Researcher: The site on this target, a VOC domain-containing protein, has aromatic and methionine side chains along a helix, with acidic residues nearby. How does a minibinder cover the greasy part while satisfying the charges?

The target: MKAAFHLALPCDDIQKTKEFYVDILGANKGRGTNTWIDIDFYGNQVTFTNAGSFNFDFKNYRLSGQILPSFHFGVIVDMETWGKIYTKLFSMDIEVTTEVTFLENKAGEHISFFVTDPDGYQVEFKSFKNEKEIFTSI

The starting binder: MTVNELGNELHELRFEVYNNPKPEYFKEMYEEIKDFLIKYKKVKGKATDKKVKKRLKILIKMAKKVVKNLKRHPEAQKELKEAEKLLKKYA

Predicted starting complex, target first:
């Protein structure tokens, strides 16, 4: 059996988190209570736990002329899914925070956008022009 | 036409251009860009709402990226030049 990815994060409001990931971003709801929820985030298990107030202060950094959030998480999807999610966000007047192309015209070329969740997490949707190059080292 | 409908048309064109379009489609892509810019001008001319104006600025930035992607296809230089001319006229 291949290993599966799991991420657990704090949140302030389970219902707002559920609405954002499930109703807006198209994830599926898993198990949960009023204090935690499992999200099936495009085949990746992300658990949100209501841990009370917390201070969210992660700096940005510069990469290849772009300013990116130092802490973010996300998924790699095909271009059709990437475009559908982007179009849905635009139609709902939800502004993406950053959109960037990396390694343009090179091996590993990919496009990303970031959107902010209710707690301030930066969520990245990434799509590679060639999926076989996701782990290309050059 | 609404700003959402305009956005949907541009997003579809954008992903078609990004996904390595073939040279035989370059005239069609230019006509789609032209069509979008005509509609964009009409929607922009009637826009009074601040949120609509902001969303229109996002769309014209995206249209510039669509035209930029034609540069990835050296055989599309005529269509590129014509599209840049339209962007200058309409944006």
């Amino acid at each position: 059996m291949k290993a599966a990815f799991h991420l657990a994060l704090p949140c302030d409001d389970i219902q707002k988190t559920k609405e954002f990931y499930v109703d807006i971003l198209g994830a599926n709801k898993g198990r949960g209570t009023n204090t935690w929820i499992d999200i099936d985030f495009y085949g990746n298990q992300v658990t949100f736990t209501n841990a009370g107030s917390f201070n969210f202060d992660f700096k940005n950094y510069r990469l290849s002329g772009q300013i990116l959030p130092s802490f973010h998480f996300g998924v790699i999807v095909d271009m059709e899914t990437w475009g559908k999610i982007y179009t849905k966000l635009f139609s709902m007047d939800i502004e993406v925070t950053t959109e960037v192309t990396f390694l343009e015209n090179k091996a590993g070329e990919h496009i990303s956008f970031f959107v902010t969740d209710p707690d301030g997490y930066q969520v990245e949707f990434k799509s590679f022009k060639n999926e076989k190059e996701i782990f290309t080292s050059i | 036409m609404t700003v959402n409908e305009l956005g949907n048309e541009l997003h579809e064109l954008r992903f078609e251009v990004y996904n390595n379009p073939k040279p035989e489609y370059f005239k069609e892509m230019y006509e789609e860009i032209k069509d979008f810019l005509i509609k964009y001008k009409k929607v922009k001319g009637k826009a009074t709402d601040k949120k609509v104006k902001k969303r229109l600025k996002i769309l014209i930035k995206m249209a510039k990226k669509v035209v930029k992607n034609l540069k990835r296809h050296p055989e599309a230089q005529k269509e590129l030049k014509e599209a840049e001319k339209l962007l200058k006229k309409y944006a």

Modeller: It presents helices 1 and 3 to that surface. All structures and binding changes here are computed, not measured. Each round compares a variant with the parent, the best design so far.

Researcher: Tell me if the binder swap R55W compromises binding.

Modeller: Yes, predicted binding is compromised, so the parent stays. R55, on helix 3, rests against target F90, hydrogen-bonds to its backbone and forms a salt bridge with target D93. Tryptophan cannot supply that charge, a plausible cause, though the variant has no reliable pose.

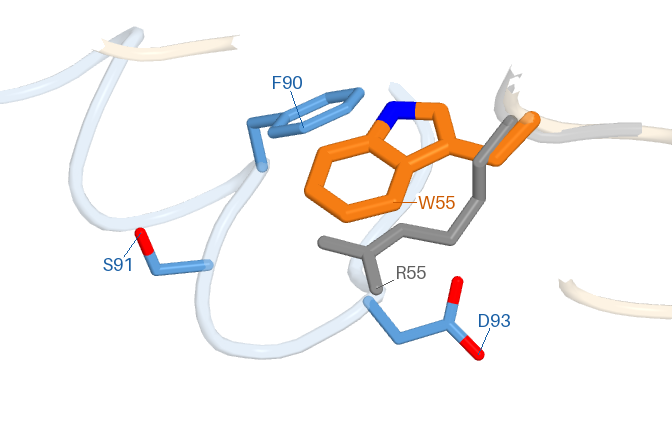
R55W overlaid on the parent's pose, with the old side chain gray, the new one orange and target F90, S91 and D93 blue. Each close-up shows one of several predicted models, with close polar atoms joined by dashes; the discussion ignores those that don't recur across predictions.

Researcher: With K51Q/R55V/L59F, would the binder hold on more firmly?

Modeller: No, it is predicted to hold far less firmly. On the parent's helix 3, K51 grazes target D93 and L59 lies against target F90. Removing two positive charges near D93 may hurt, but the variant's placement is uncertain and the swaps' effects cannot be separated.

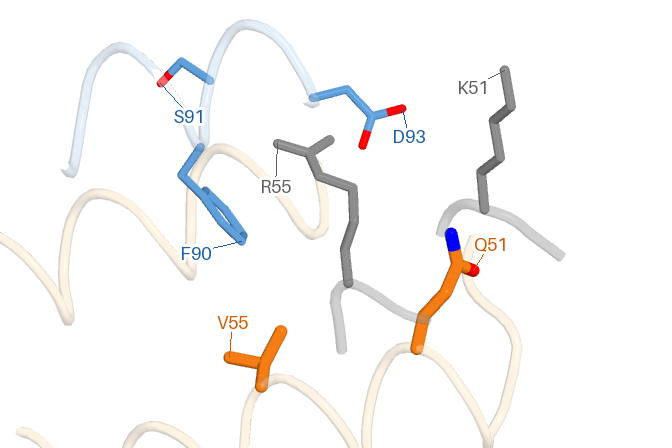
R55V and K51Q overlaid on the parent's pose, near target F90, S91 and D93.

Researcher: Does R55D retain less affinity than the parent?

Modeller: Yes, far less predicted affinity. No dependable pose emerges, but aspartate would put a negative charge beside target D93, presumably turning attraction into repulsion.

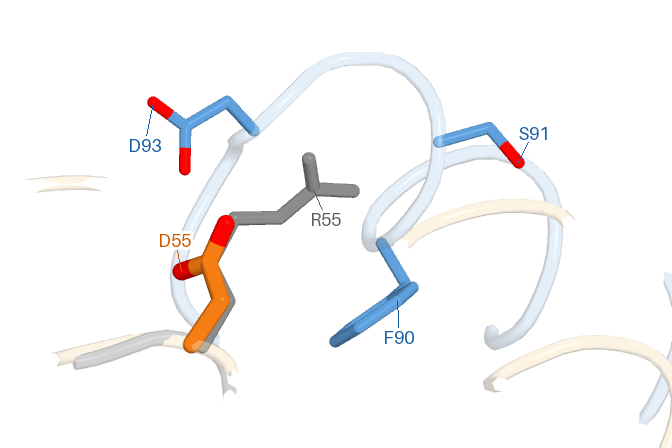
R55D overlaid on the parent's pose, near target F90, S91 and D93.

Researcher: Does R14E/Y18F/R72E outperform the parent?

Modeller: No, it is predicted to underperform badly. On the parent's helix 1, R14 pairs with target E99 and Y18 touches target M79, while R72 on helix 3 pairs with target E109. Reversing both charges could repel those glutamates, although the new contacts are unresolved.

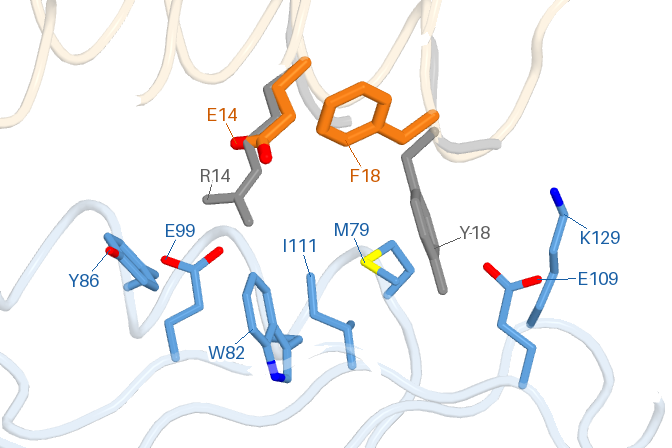
Y18F and R14E overlaid on the parent's pose, near target M79, W82 and E99.

Researcher: Is R14V/M62Y/R72H predicted to be an improvement?

Modeller: No, a step backward, leaving the starting design as parent. Both salt-bridging arginines go, and a bulky ring replaces M62, which meets target Y86 from helix 3. Without a trustworthy pose, any of these could be responsible.

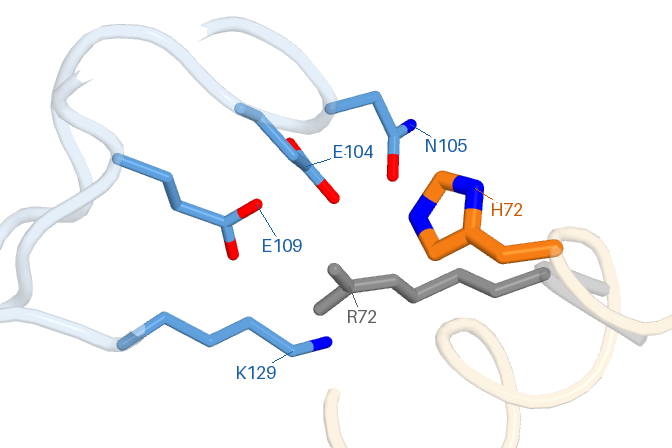
R72H overlaid on the parent's pose, near target E104, N105, E109 and K129.

Researcher: Tell me whether F15I/R55K compromises binding.

Modeller: It doesn't; it strengthens predicted binding, and both swaps carry forward. On helix 1, I15 touches target G83 as well as M79, which F15 already reached. K55 preserves arginine's interactions with target F90 and D93. Binder Y18 also gains hydrogen bonds to the backbone of target S127 and K129, perhaps because a smaller neighbour lets it settle.

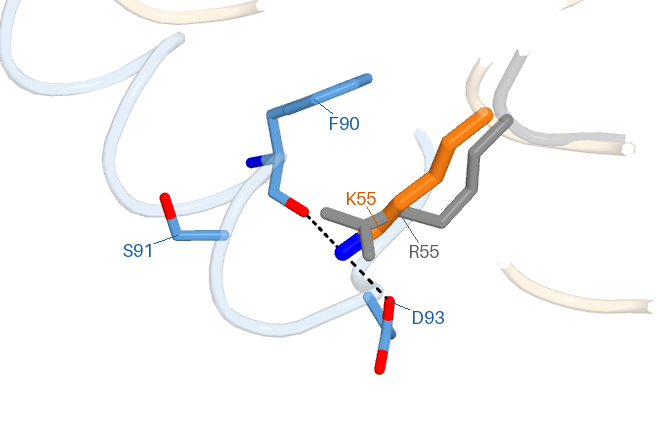
R55K beside target F90, S91 and D93.

Researcher: Would M62I make the binder hold more firmly?

Modeller: Yes, more firmly in the prediction, and this becomes the parent. Both side chains lean on target Y86, but the less flexible isoleucine may seat the helix better. Elsewhere, binder N4 gains a hydrogen bond to the backbone of target S91, and binder N20 one to target K129.

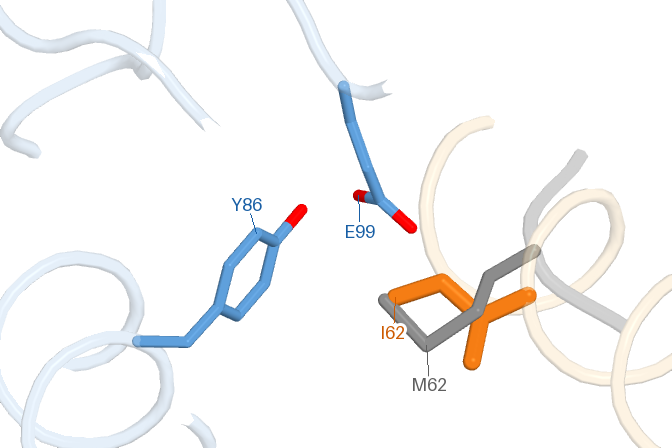
M62I beside target Y86 and E99.

Researcher: Does G7V/L59M retain less affinity than the parent?

Modeller: Yes, it is expected to retain far less. G7, on helix 1, only skims target F90; valine presses against it, while M59 keeps leucine's contact with that ring. Binder N4 loses its hydrogen bond to target S91. Crowding is possible, but neither swap is isolated.

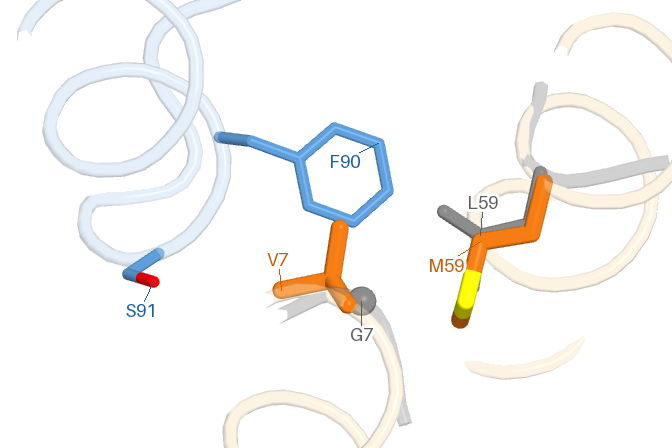
G7V and L59M beside target F90 and S91.

Researcher: Does Y18R outperform the parent at binding?

Modeller: No, it underperforms in the prediction. Arginine still touches target M79 and I111 and adds a salt bridge to E109, but gives up tyrosine's packing against target F128 and K129 and its hydrogen bonds to S127 and K129. The new charge pair apparently cannot replace a well-fitted ring.

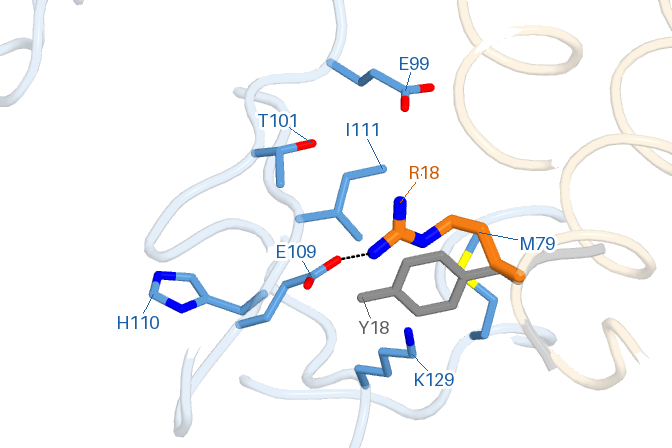
Y18R among target M79, E109, I111 and K129.

Researcher: Is R14H predicted to improve on the parent?

Modeller: No, it is a step backward. Arginine lies against target W82 and forms a salt bridge with E99. Histidine touches and hydrogen-bonds to E99, but it is shorter and mostly neutral, so probably a poorer partner for both.

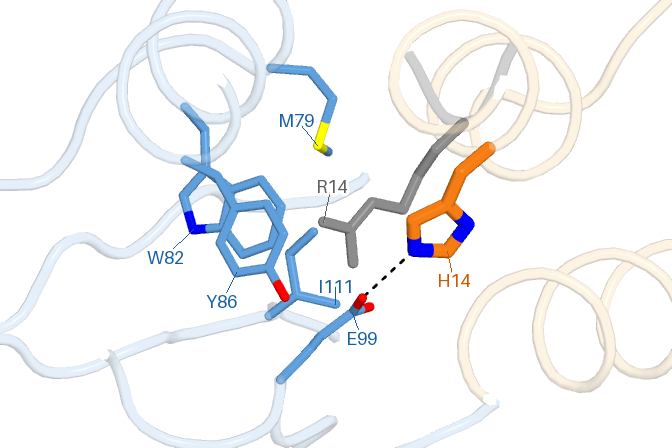
R14H beside target W82, Y86 and E99.

Researcher: Tell me if I15F compromises binding.

Modeller: Yes, predicted binding suffers greatly. Phenylalanine keeps contact with target M79 and E80 but loses G83, and binder Y18 loses part of its hydrogen bonding. This lone reversal suggests that isoleucine's compact shape suits the surface by that glycine and contributed to the earlier gain.

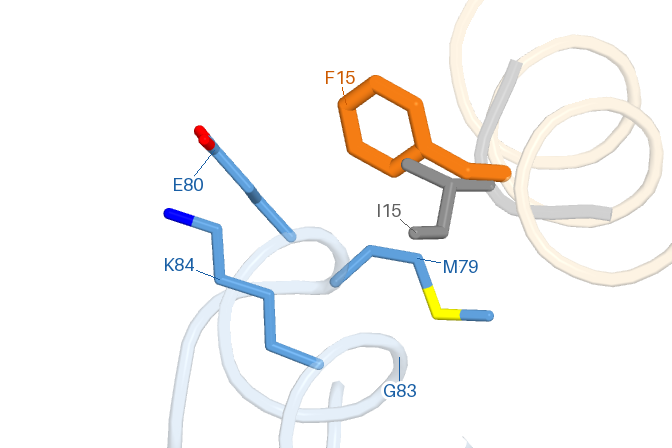
I15F beside target M79, E80 and G83.

Researcher: With R14L, would the binder grip more firmly?

Modeller: No, far less firmly, as modelled. Leucine only brushes target W82 and I111, and the salt bridge from this position to target E99 disappears. New contacts form elsewhere, but the position seems to need arginine's reach and charge.

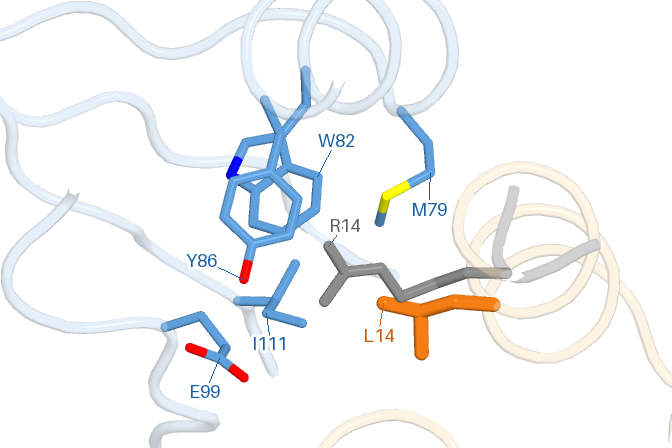
R14L beside target W82, E99 and I111.

Researcher: Does N8T/N19I retain less affinity?

Modeller: No, predicted affinity is about the same, and the parent stays. On helix 1, T8 settles against target T87 and I19 against target M79, where the asparagines made only glancing contact. Losses elsewhere, including binder Y18's hydrogen bond to target S127, may offset that packing.

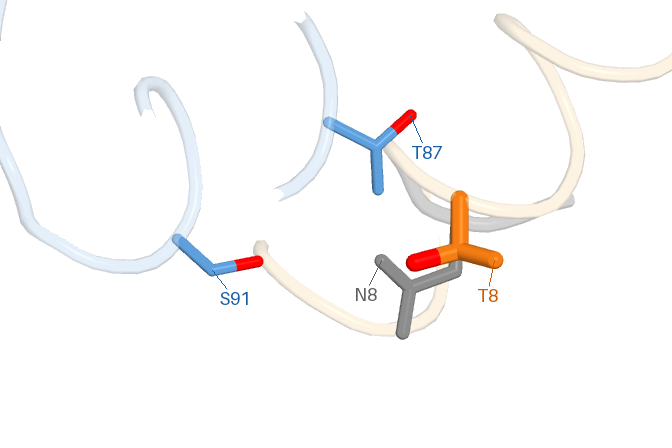
N8T beside target T87 and S91.

Researcher: Does H11M/E32R/V43M outperform the parent?

Modeller: Yes, it is predicted to, and all three swaps carry forward. On helix 1, H11 touched target Y86 and T87; flexible, nonpolar M11 lies across G83 and Y86. Binder K51 also gains a salt bridge to target D93. Positions 32 and 43, on helix 2, make no lasting target contact, but no swap can be credited alone.

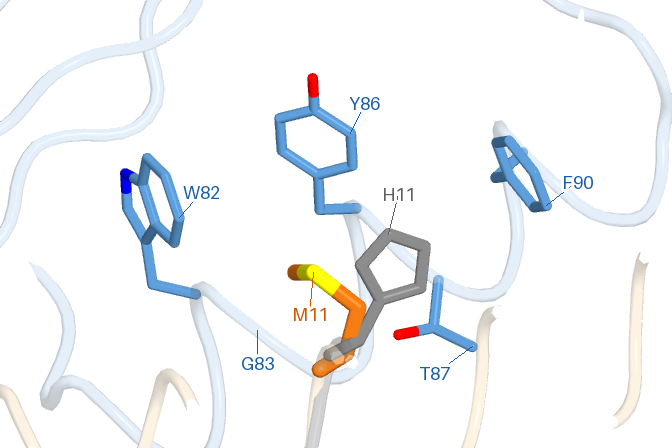
H11M beside target G83, Y86 and T87.

Researcher: Is G7Y/K51Y/R72Y predicted to be an improvement?

Modeller: No, a large step backward. Y7 adds packing against target Y86, T87 and F90, Y51 hydrogen-bonds to target D93, and Y72 to target E104. However, the salt bridges from K51 to D93 and R72 to target E109 vanish, as does binder N4's hydrogen bond. Lost charge, bulk at position 7, or both may outweigh the added contact.

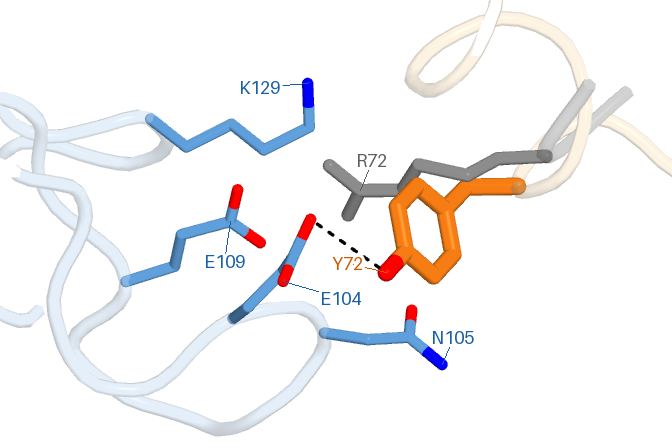
R72Y beside target E104, N105 and E109.

Researcher: Tell me whether I15F/I58K compromises binding.

Modeller: Yes, severely, by prediction. F15 touches target W82 and G83, abandoning isoleucine's contacts with M79 and E80, while binder R14 loses W82. On helix 3, K58 still meets target F90, but brings a charge to a greasy contact. Phenylalanine already fared poorly alone, so lysine's share is unclear.

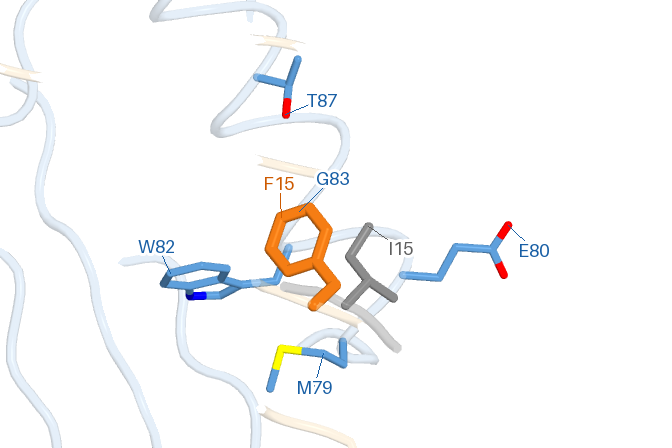
I15F among target M79, E80, W82 and G83.

Researcher: Would Y18F/K55R/K85E hold the target more firmly?

Modeller: No, it is expected to hold about as firmly, so the parent stays. F18 keeps the ring's packing and its own backbone hydrogen bond to target K129, losing the hydroxyl's bonds. R55 engages target F90 and D93 much as lysine does, and binder position 85, on helix 4, has no persistent target contact. The ring may matter more than the hydroxyl, unless the swaps compensate for one another.

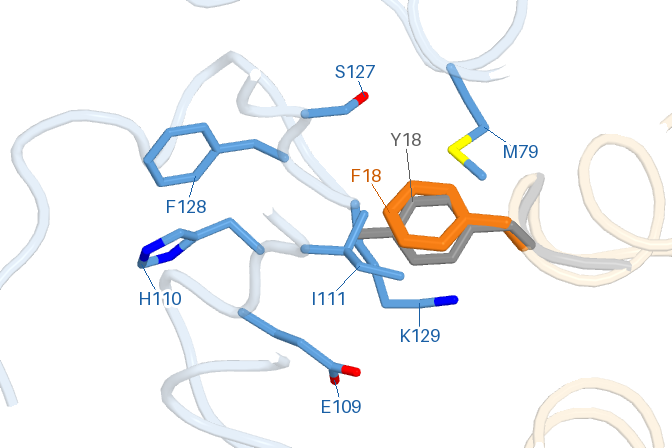
Y18F among target M79, I111, S127, F128 and K129.

Researcher: Which design ranks best overall?

Modeller: The one carrying H11M/F15I/E32R/V43M/R55K/M62I, predicted to bind far better than the start, with a confidently modelled interface.

Its sequence: MTVNELGNELMELRIEVYNNPKPEYFKEMYERIKDFLIKYKKMKGKATDKKVKKKLKILIKIAKKVVKNLKRHPEAQKELKEAEKLLKKYA

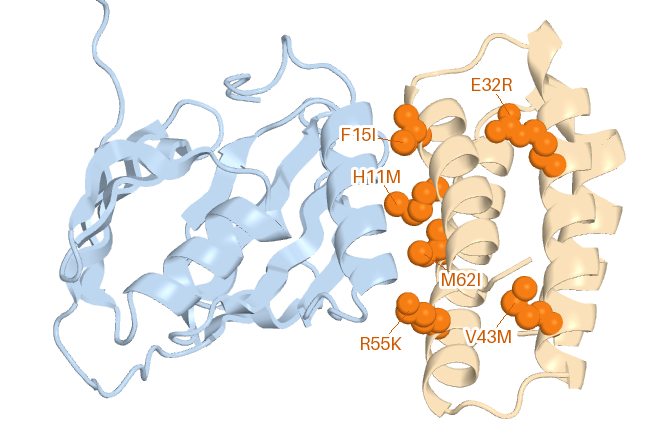
The whole final complex, target pale blue and binder pale orange, with side chains that differ from the start as orange spheres.

Researcher: What does this target want from a binder?

Modeller: The predictions favor fitted nonpolar side chains along the target's helix: binder I15 against M79 and G83, M11 and I62 against Y86, and I58 and L59 against F90. They favor an aromatic ring at binder position 18, among target M79, I111, F128 and K129, with binder N4 and N20 adding hydrogen bonds at either end.

Around that core, they favor long, positive side chains: binder R14 reaching target W82 and E99, and lysine or arginine at 55 reaching target F90 and D93. Binder K51, K54, K65, K68 and R72 also pair with the acidic rim, though none is varied alone.

They disfavor phenylalanine at binder position 15, arginine at 18, and neutral or acidic replacements at 14 and 55. Enlarging G7 or removing the positive charge at 72 also looks risky, on the evidence of combined swaps only. Extra contact does not reliably improve predicted binding when it costs existing salt bridges or hydrogen bonds.